The target is a DUF551 domain-containing protein from Brucella pseudogrignonensis, or possibly one domain of it: MSSWQRMETAPLDGTEVDLWTNFGRITGCAFTHHHWLNGEPVGEMGWFDERFDGGMPPVPTHWMLPPAPPEDM

The starting design is a 94-residue minibinder: SEILRKILNNIDIVIPLLEEVINKKKTGEEKHPRIHVILGGLTLKIEIDKDNNLKVYISSPDRLVIVTIPFSEVKNLSTDELKRKFIAKLIEAQ

The predicted pose of the binder on its target:
Amino acid sequence: MSSWQRMETAPLDGTEVDLWTNFGRITGCAFTHHHWLNGEPVGEMGWFDERFDGGMPPVPTHWMLPPAPPEDM
Amino acid sequence: SEILRKILNNIDIVIPLLEEVINKKKTGEEKHPRIHVILGGLTLKIEIDKDNNLKVYISSPDRLVIVTIPFSEVKNLSTDELKRKFIAKLIEAQ
Repeated sequence: MSSWQRMETAPLDGTEVDLWTNFGRITGCAFTHHHWLNGEPVGEMGWFDERFDGGMPPVPTHWMLPPAPPEDM
Repeated sequence: SEILRKILNNIDIVIPLLEEVINKKKTGEEKHPRIHVILGGLTLKIEIDKDNNLKVYISSPDRLVIVTIPFSEVKNLSTDELKRKFIAKLIEAQ
């Protein structure tokens, strides 16, 4: 049903996606700012936040929408 | 170097971020304040670590530079003093 697409088509509007990277699948990603100072965004939008503790940033190659939440009823 | 150039091109954004982290430590707001930002295509992590150092991790897809300065050496610096010290330490870390 869902399949991996290359990053060229990735949503840049803050839509939450899964990314395929050199570290494997990373869930809960969005193209957003990652810091604010005095209520204003700082720097550039990007895919990765504090989960990458000062190491080399993940390199995403593909994206997909996350699976829909379960429907219990 | 490419990292040095990109940081210098954005230095007037970087220094206030260093001040934000330093001030949070000084006021006791946070014990180990930390921020992440993307700037000039670089990923920056700025923190006061468990050894009481200001650490600035500067990452590109193929390179990582870490600037480490004891908090005691930055806590009372003016903006201009902080800028000069950070740049000197960044050059050393290249």

The site on the target spans H34 to L37, V42 to G46, F48, and E50 to P57, all in loops apart from the strand residues G46 and F48. The binder meets it with its first helix and its β-strands. Every structure and outcome here comes from computational prediction, and none has been measured. Each trial alters the best design so far, called the template, and is compared with it.

How does H36→P alter the way the binder recognises the target? Predicted recognition worsens sharply. In the binder's first strand, H36 rests against target D49 and E50, and with proline there is no reliable model of the complex. Proline removes both the imidazole and a backbone NH, which this template may be unable to spare.

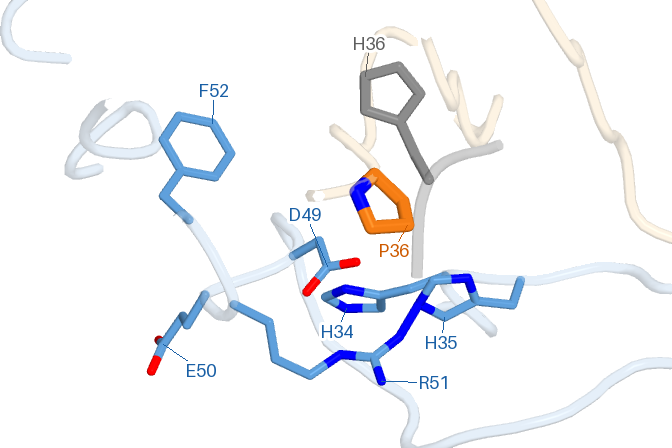
H36→P, with the old side chain in gray, the new one in orange, and target H34, H35 and D49 to F52 in blue. In every panel, a dashed line is a polar contact in that particular model; the text follows the consensus of the predictions, so the two can differ.

Is binding impaired by I35→T? Yes, severely, according to the prediction. Binder I35, also in the first strand, lies against target H35, and the variant cannot be placed with confidence. Threonine keeps the branched shape but is smaller and polar, so it probably covers the histidine ring less well.

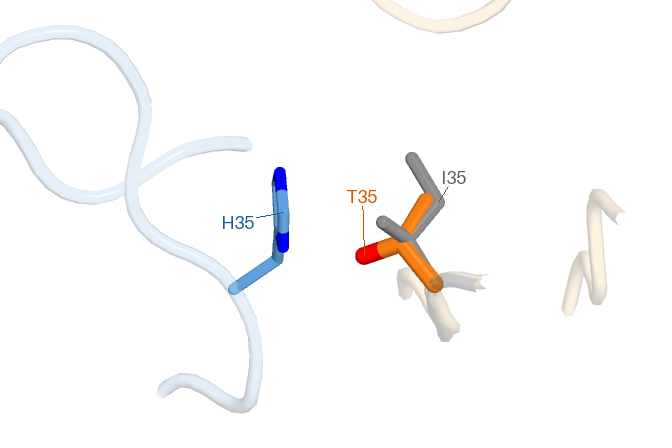
I35→T, overlaid on the template's pose beside target H35.

Does E20→Y improve binding, or is it a liability? It is predicted to be a serious liability. From the binder's first helix, E20 hydrogen-bonds to target H35 and leans on L37. Tyrosine leaves the docking uncertain, perhaps because its bulky ring cannot reproduce the carboxylate's geometry.

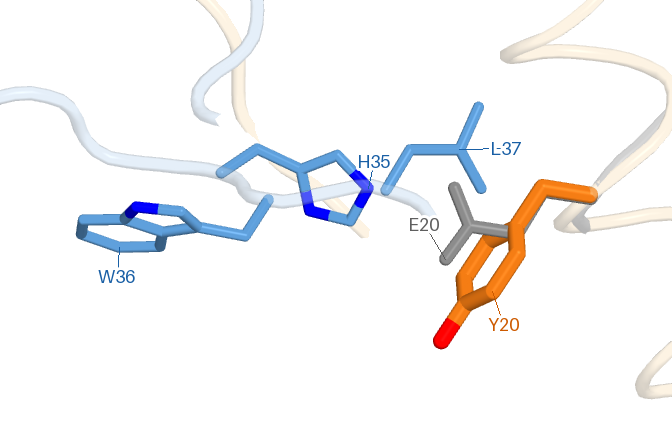
E20→Y, overlaid on the template's pose near target H35, W36 and L37.

What does L17→D do to affinity for the target? It greatly reduces predicted affinity. Binder L17, in the same helix, makes a hydrophobic contact with target V42. No dependable complex emerges with aspartate, whose charge would presumably be costly to bury against valine.

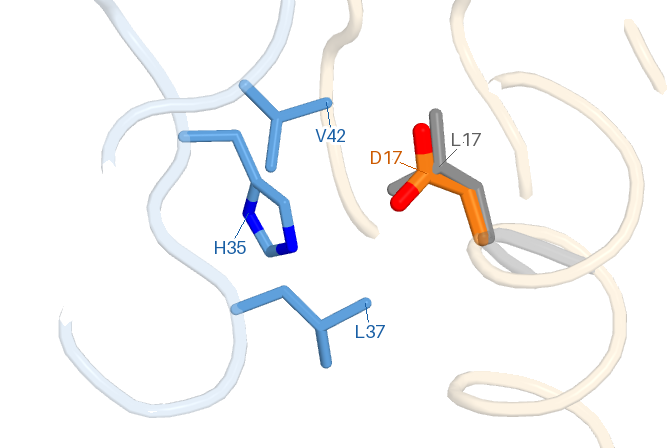
L17→D, overlaid on the template's pose near target H35, L37 and V42.

How does E20→S change recognition? Modelled recognition becomes far worse, with no trustworthy binding arrangement. Serine can form hydrogen bonds, but it is probably too short to reach target H35 and cover L37 as glutamate does.

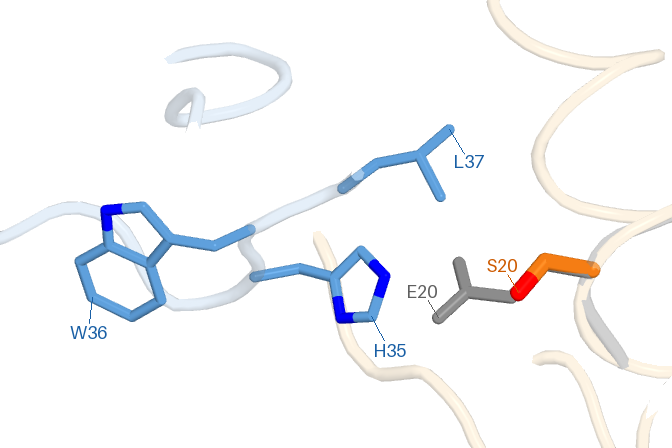
E20→S, superposed on the template's pose with target H35, W36 and L37.

Does P16→V/E20→K impair binding? Yes, predicted binding suffers heavily, and the binder's placement becomes uncertain. Binder P16, in the first helix, has no consistent target contact, while lysine reverses the charge facing target H35. The other position 20 results make lysine the likelier cause, but this pair cannot separate the two.

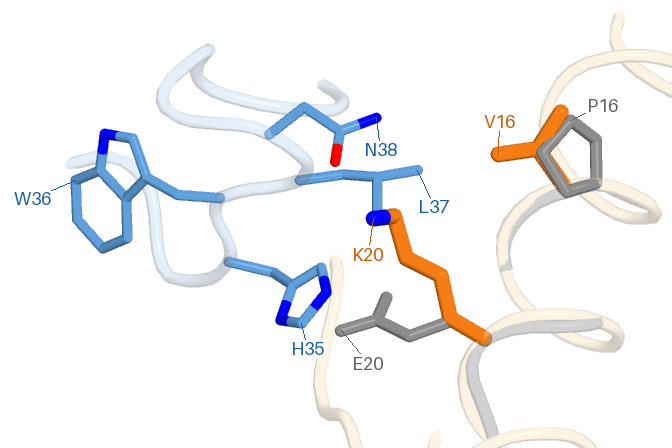
P16→V/E20→K, overlaid on the template's pose near target H35 to N38.

Is L39→Y an improvement or a liability? It is a liability, lowering computed binding. Binder L39, in the first strand, touches target G43, and tyrosine reaches E44 as well. However, target E44 loses its packing with binder I38 and its hydrogen bond from binder G41, and binder S59 parts from target P57. The larger ring may push its neighbours out of place.

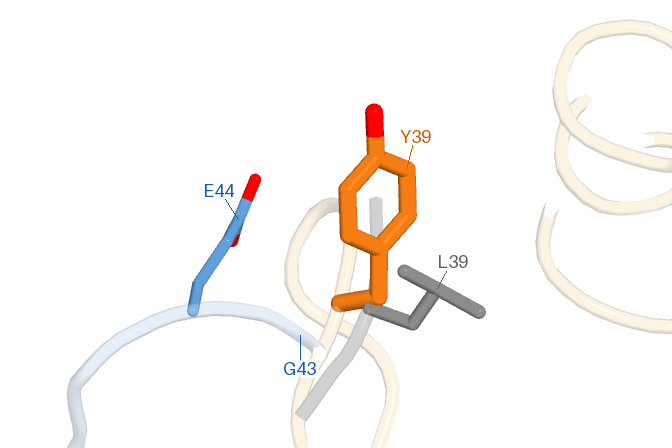
L39→Y beside target G43 and E44.

What happens to affinity with I38→W/Y57→L? Predicted affinity falls steeply, and no convincing complex is found. Binder I38 pairs its backbone with that of target E44 and fits against E44 and G46, whereas binder Y57, in the third strand, only grazes target G54. Tryptophan may crowd the backbone pairing, though either substitution could contribute.

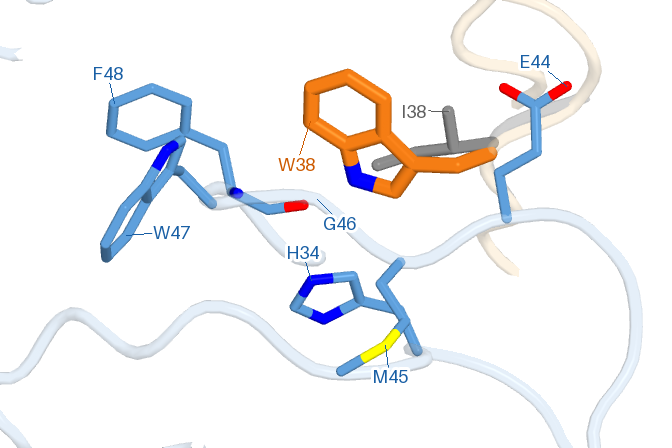
I38→W, overlaid on the template's pose near target H34 and E44 to F48.

How does I35→Q/I38→S affect recognition? It worsens greatly in the model, which cannot dock the variant reliably. Both first-strand isoleucines give way to polar residues, plausibly stripping hydrophobic cover from target H35, E44 and G46. Their separate shares are unknown.

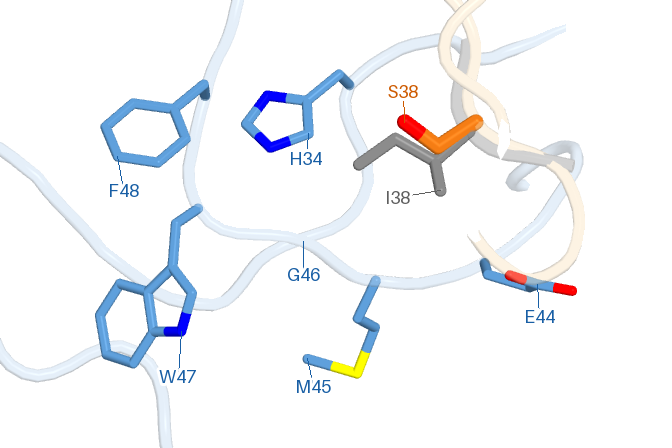
I38→S, superposed on the template's pose with target H34 and E44 to F48.

Is binding impaired by I35→A/R63→K? Yes, it is predicted to weaken. Alanine still meets target H35, and lysine, like the arginine before it in the fourth strand, only brushes target M56. Binder S59 loses contact with target P57. Alanine's smaller surface may matter, but these contacts do not clearly explain the decline.

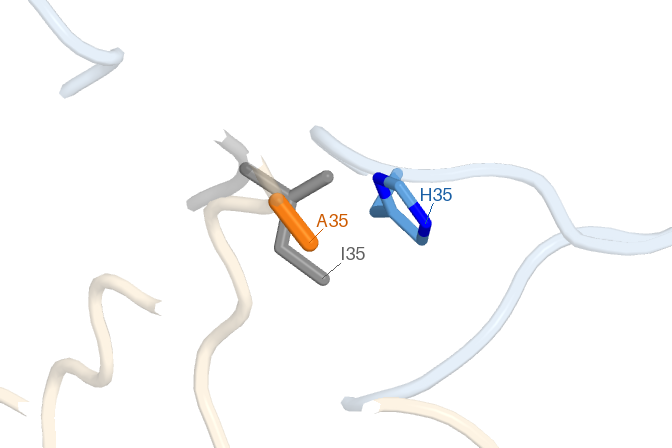
I35→A next to target H35.

Does E20→Q help binding or hinder it? It badly hinders predicted binding and leaves the pose unresolved. Glutamine nearly matches glutamate in size and can still hydrogen-bond. Together with tyrosine, serine and lysine, it suggests that the carboxylate itself matters beside target H35.

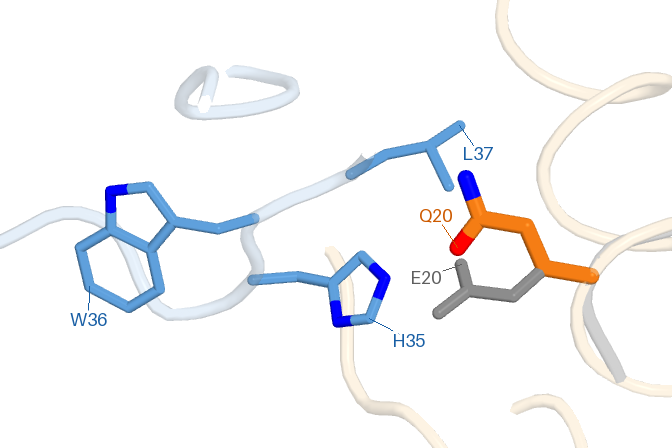
E20→Q, overlaid on the template's pose near target H35, W36 and L37.

What does K45→Y/D62→M do to affinity? It reduces computed affinity. Binder K45, in the second strand, lies against target D53 and forms a salt bridge with it, while tyrosine only skims target F52 and G54. In a binder loop, methionine gives up D62's faint contact with target M56, and binder S59 again leaves target P57. Abandoning D53 is a plausible cause, though neither substitution is tested alone.

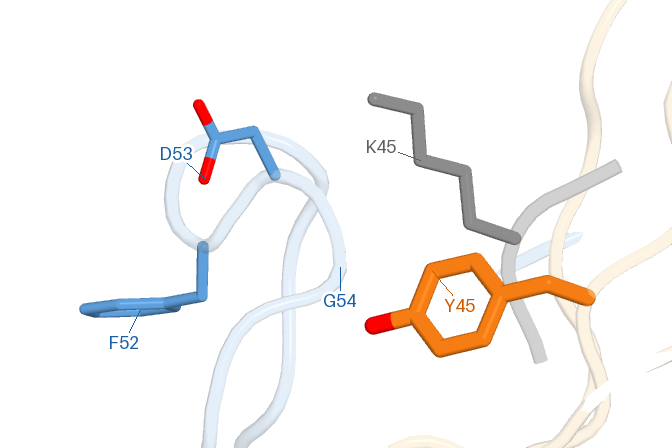
K45→Y near target F52, D53 and G54.

How does K45→M alter recognition? Predicted recognition improves, and this variant replaces the starting design as the template. Methionine gives up the salt bridge but stays against target D53 and adds G54. Binder H36 shifts from target D49 and E50 to H34 and F48, and binder E20 gains packing with target H35. A flexible, nonpolar chain seems to fit this loop well enough to offset the lost charge.

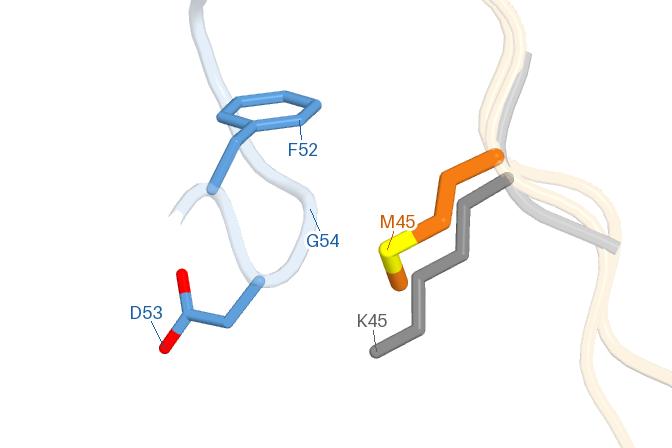
K45→M near target F52, D53 and G54.

Is binding impaired by E47→K? No, predicted binding is enhanced, and the substitution joins the template. Binder E47, in the second strand, has no steady partner, whereas lysine forms a salt bridge with target D53 and hydrogen-bonds to its backbone. A positive charge likely suits this acidic loop better. Elsewhere, binder R34 gains a hydrogen bond to the target's E50 backbone, and binder L64 meets target M56. Binder E20, H36 and I38 each give up a contact, with target H35, F52 and H34 respectively.

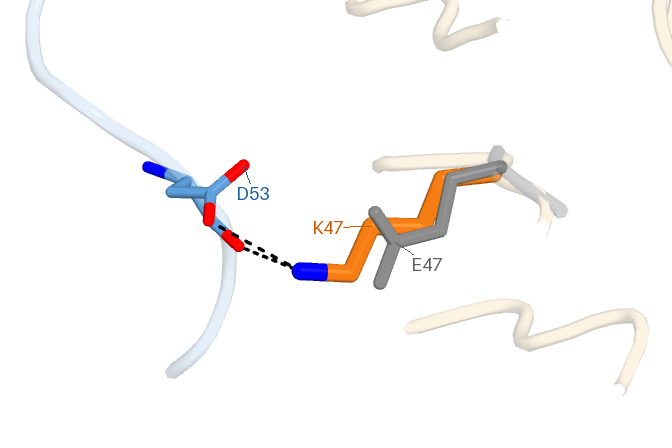
E47→K beside target D53.

Does H36→P/S59→A improve binding, or is it a liability? It improves modelled binding, and both substitutions are carried forward. Binder H36 now lies against target H34 and F52, and proline keeps H34 while exchanging F52 for F48. In the third strand, S59 has only glancing contact with target G55 to P57, whereas alanine settles against M56. Binder R34 gains a hydrogen bond to the target's F52 backbone, and binder I38 regains target H34. Proline alone is very damaging in the starting design, so either the altered template accommodates it or alanine compensates. Neither substitution can take the credit alone.

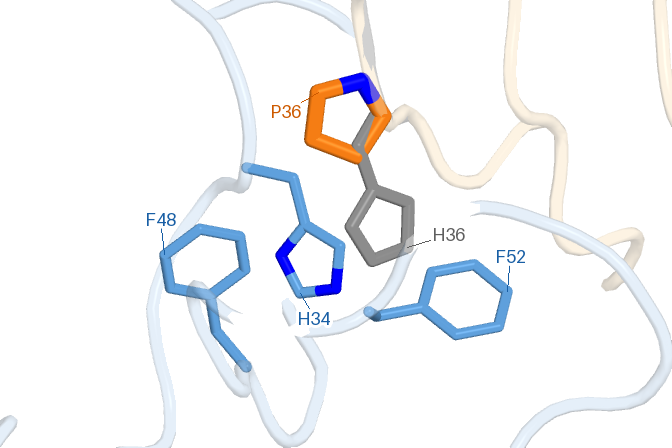
H36→P among target H34, F48 and F52.

What does L64→A do to affinity? It sharply reduces predicted affinity. Binder L64, in the fourth strand, covers target G55 and M56, and alanine retains only M56. Binder T43 slips from target F52 to F48, and binder M45 loses target F52 and D53, although binder A59 picks up target P57. Leucine's bulk may keep the sheet seated along this loop.

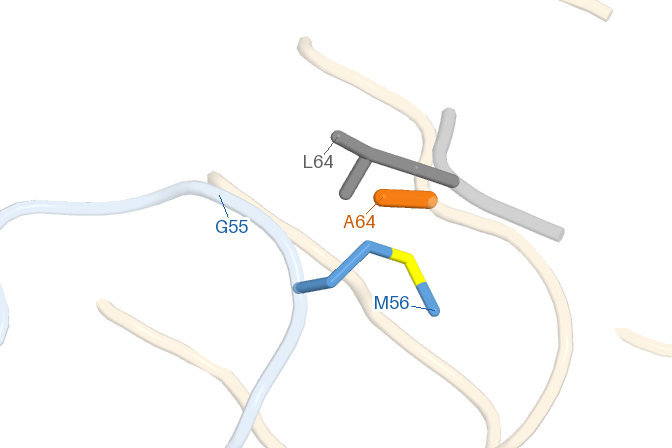
L64→A beside target G55 and M56.

How does I35→F/I38→E change recognition? Computed recognition is much worse, and no reliable complex remains. Phenylalanine may be too bulky where isoleucine meets target H35, and glutamate would put a like charge beside target E44, where isoleucine also touches H34 and G46. Either or both could be responsible.

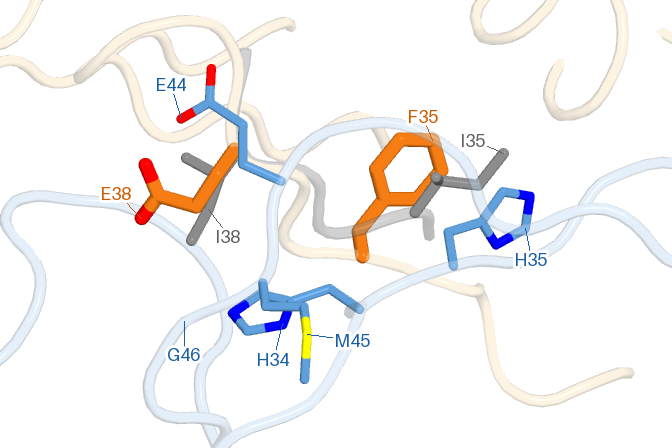
I35→F/I38→E, overlaid on the template's pose near target H34, H35 and E44 to G46.

Is binding impaired by K47→L? Yes, the predicted loss is large. Leucine still touches target D53 but can supply neither lysine's salt bridge nor its hydrogen bond to the backbone. Binder T43 and M45 move from target F52 to F48, binder I38 loses target H34, and binder A59 gains target P57. Since glutamate also does worse than lysine here, the charged amino group appears to be what counts.

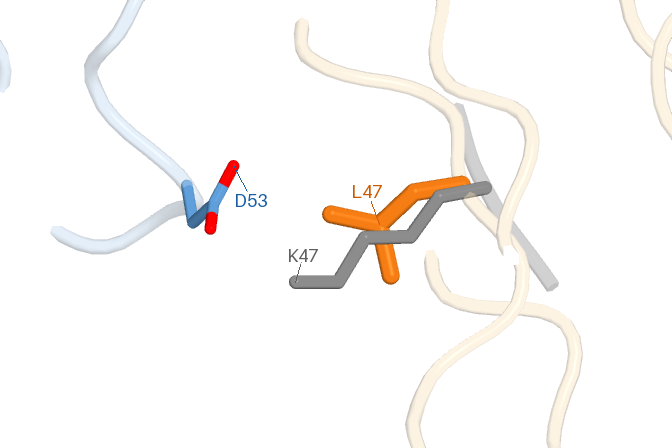
K47→L beside target D53.

The best design carries H36→P/K45→M/E47→K/S59→A, has a confidently modelled interface, and is predicted to bind far better than the start: SEILRKILNNIDIVIPLLEEVINKKKTGEEKHPRIPVILGGLTLMIKIDKDNNLKVYIASPDRLVIVTIPFSEVKNLSTDELKRKFIAKLIEAQ

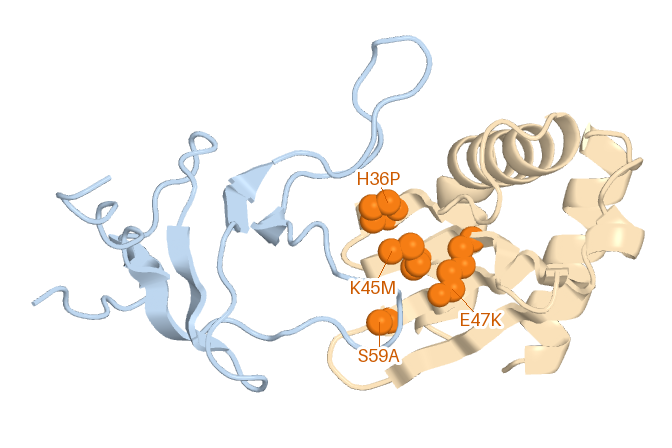
The final complex, with the target in pale blue, the binder in pale orange, and side chains that differ from the start as orange spheres.

At one end of this site, the predictions favor a glutamate at binder position 20 for target H35, a leucine at 17 for target V42, and isoleucines at 35 and 38, though 38 is only ever changed in pairs. The backbone of binder I38, G40 and G41 holds target E44 through hydrogen bonds. Along the target's F52 to P57 loop, they favor a lysine at binder position 47 for target D53, a flexible nonpolar methionine at 45, and a full-sized leucine at 64 over target G55 and M56. Binder P36 and A59 are supported only together, with M45 and K47 already present. The predictions argue against removing the charge at 20 or 47, putting polar residues at 17, 35 or 38, shrinking 64, or crowding the first strand with aromatic rings.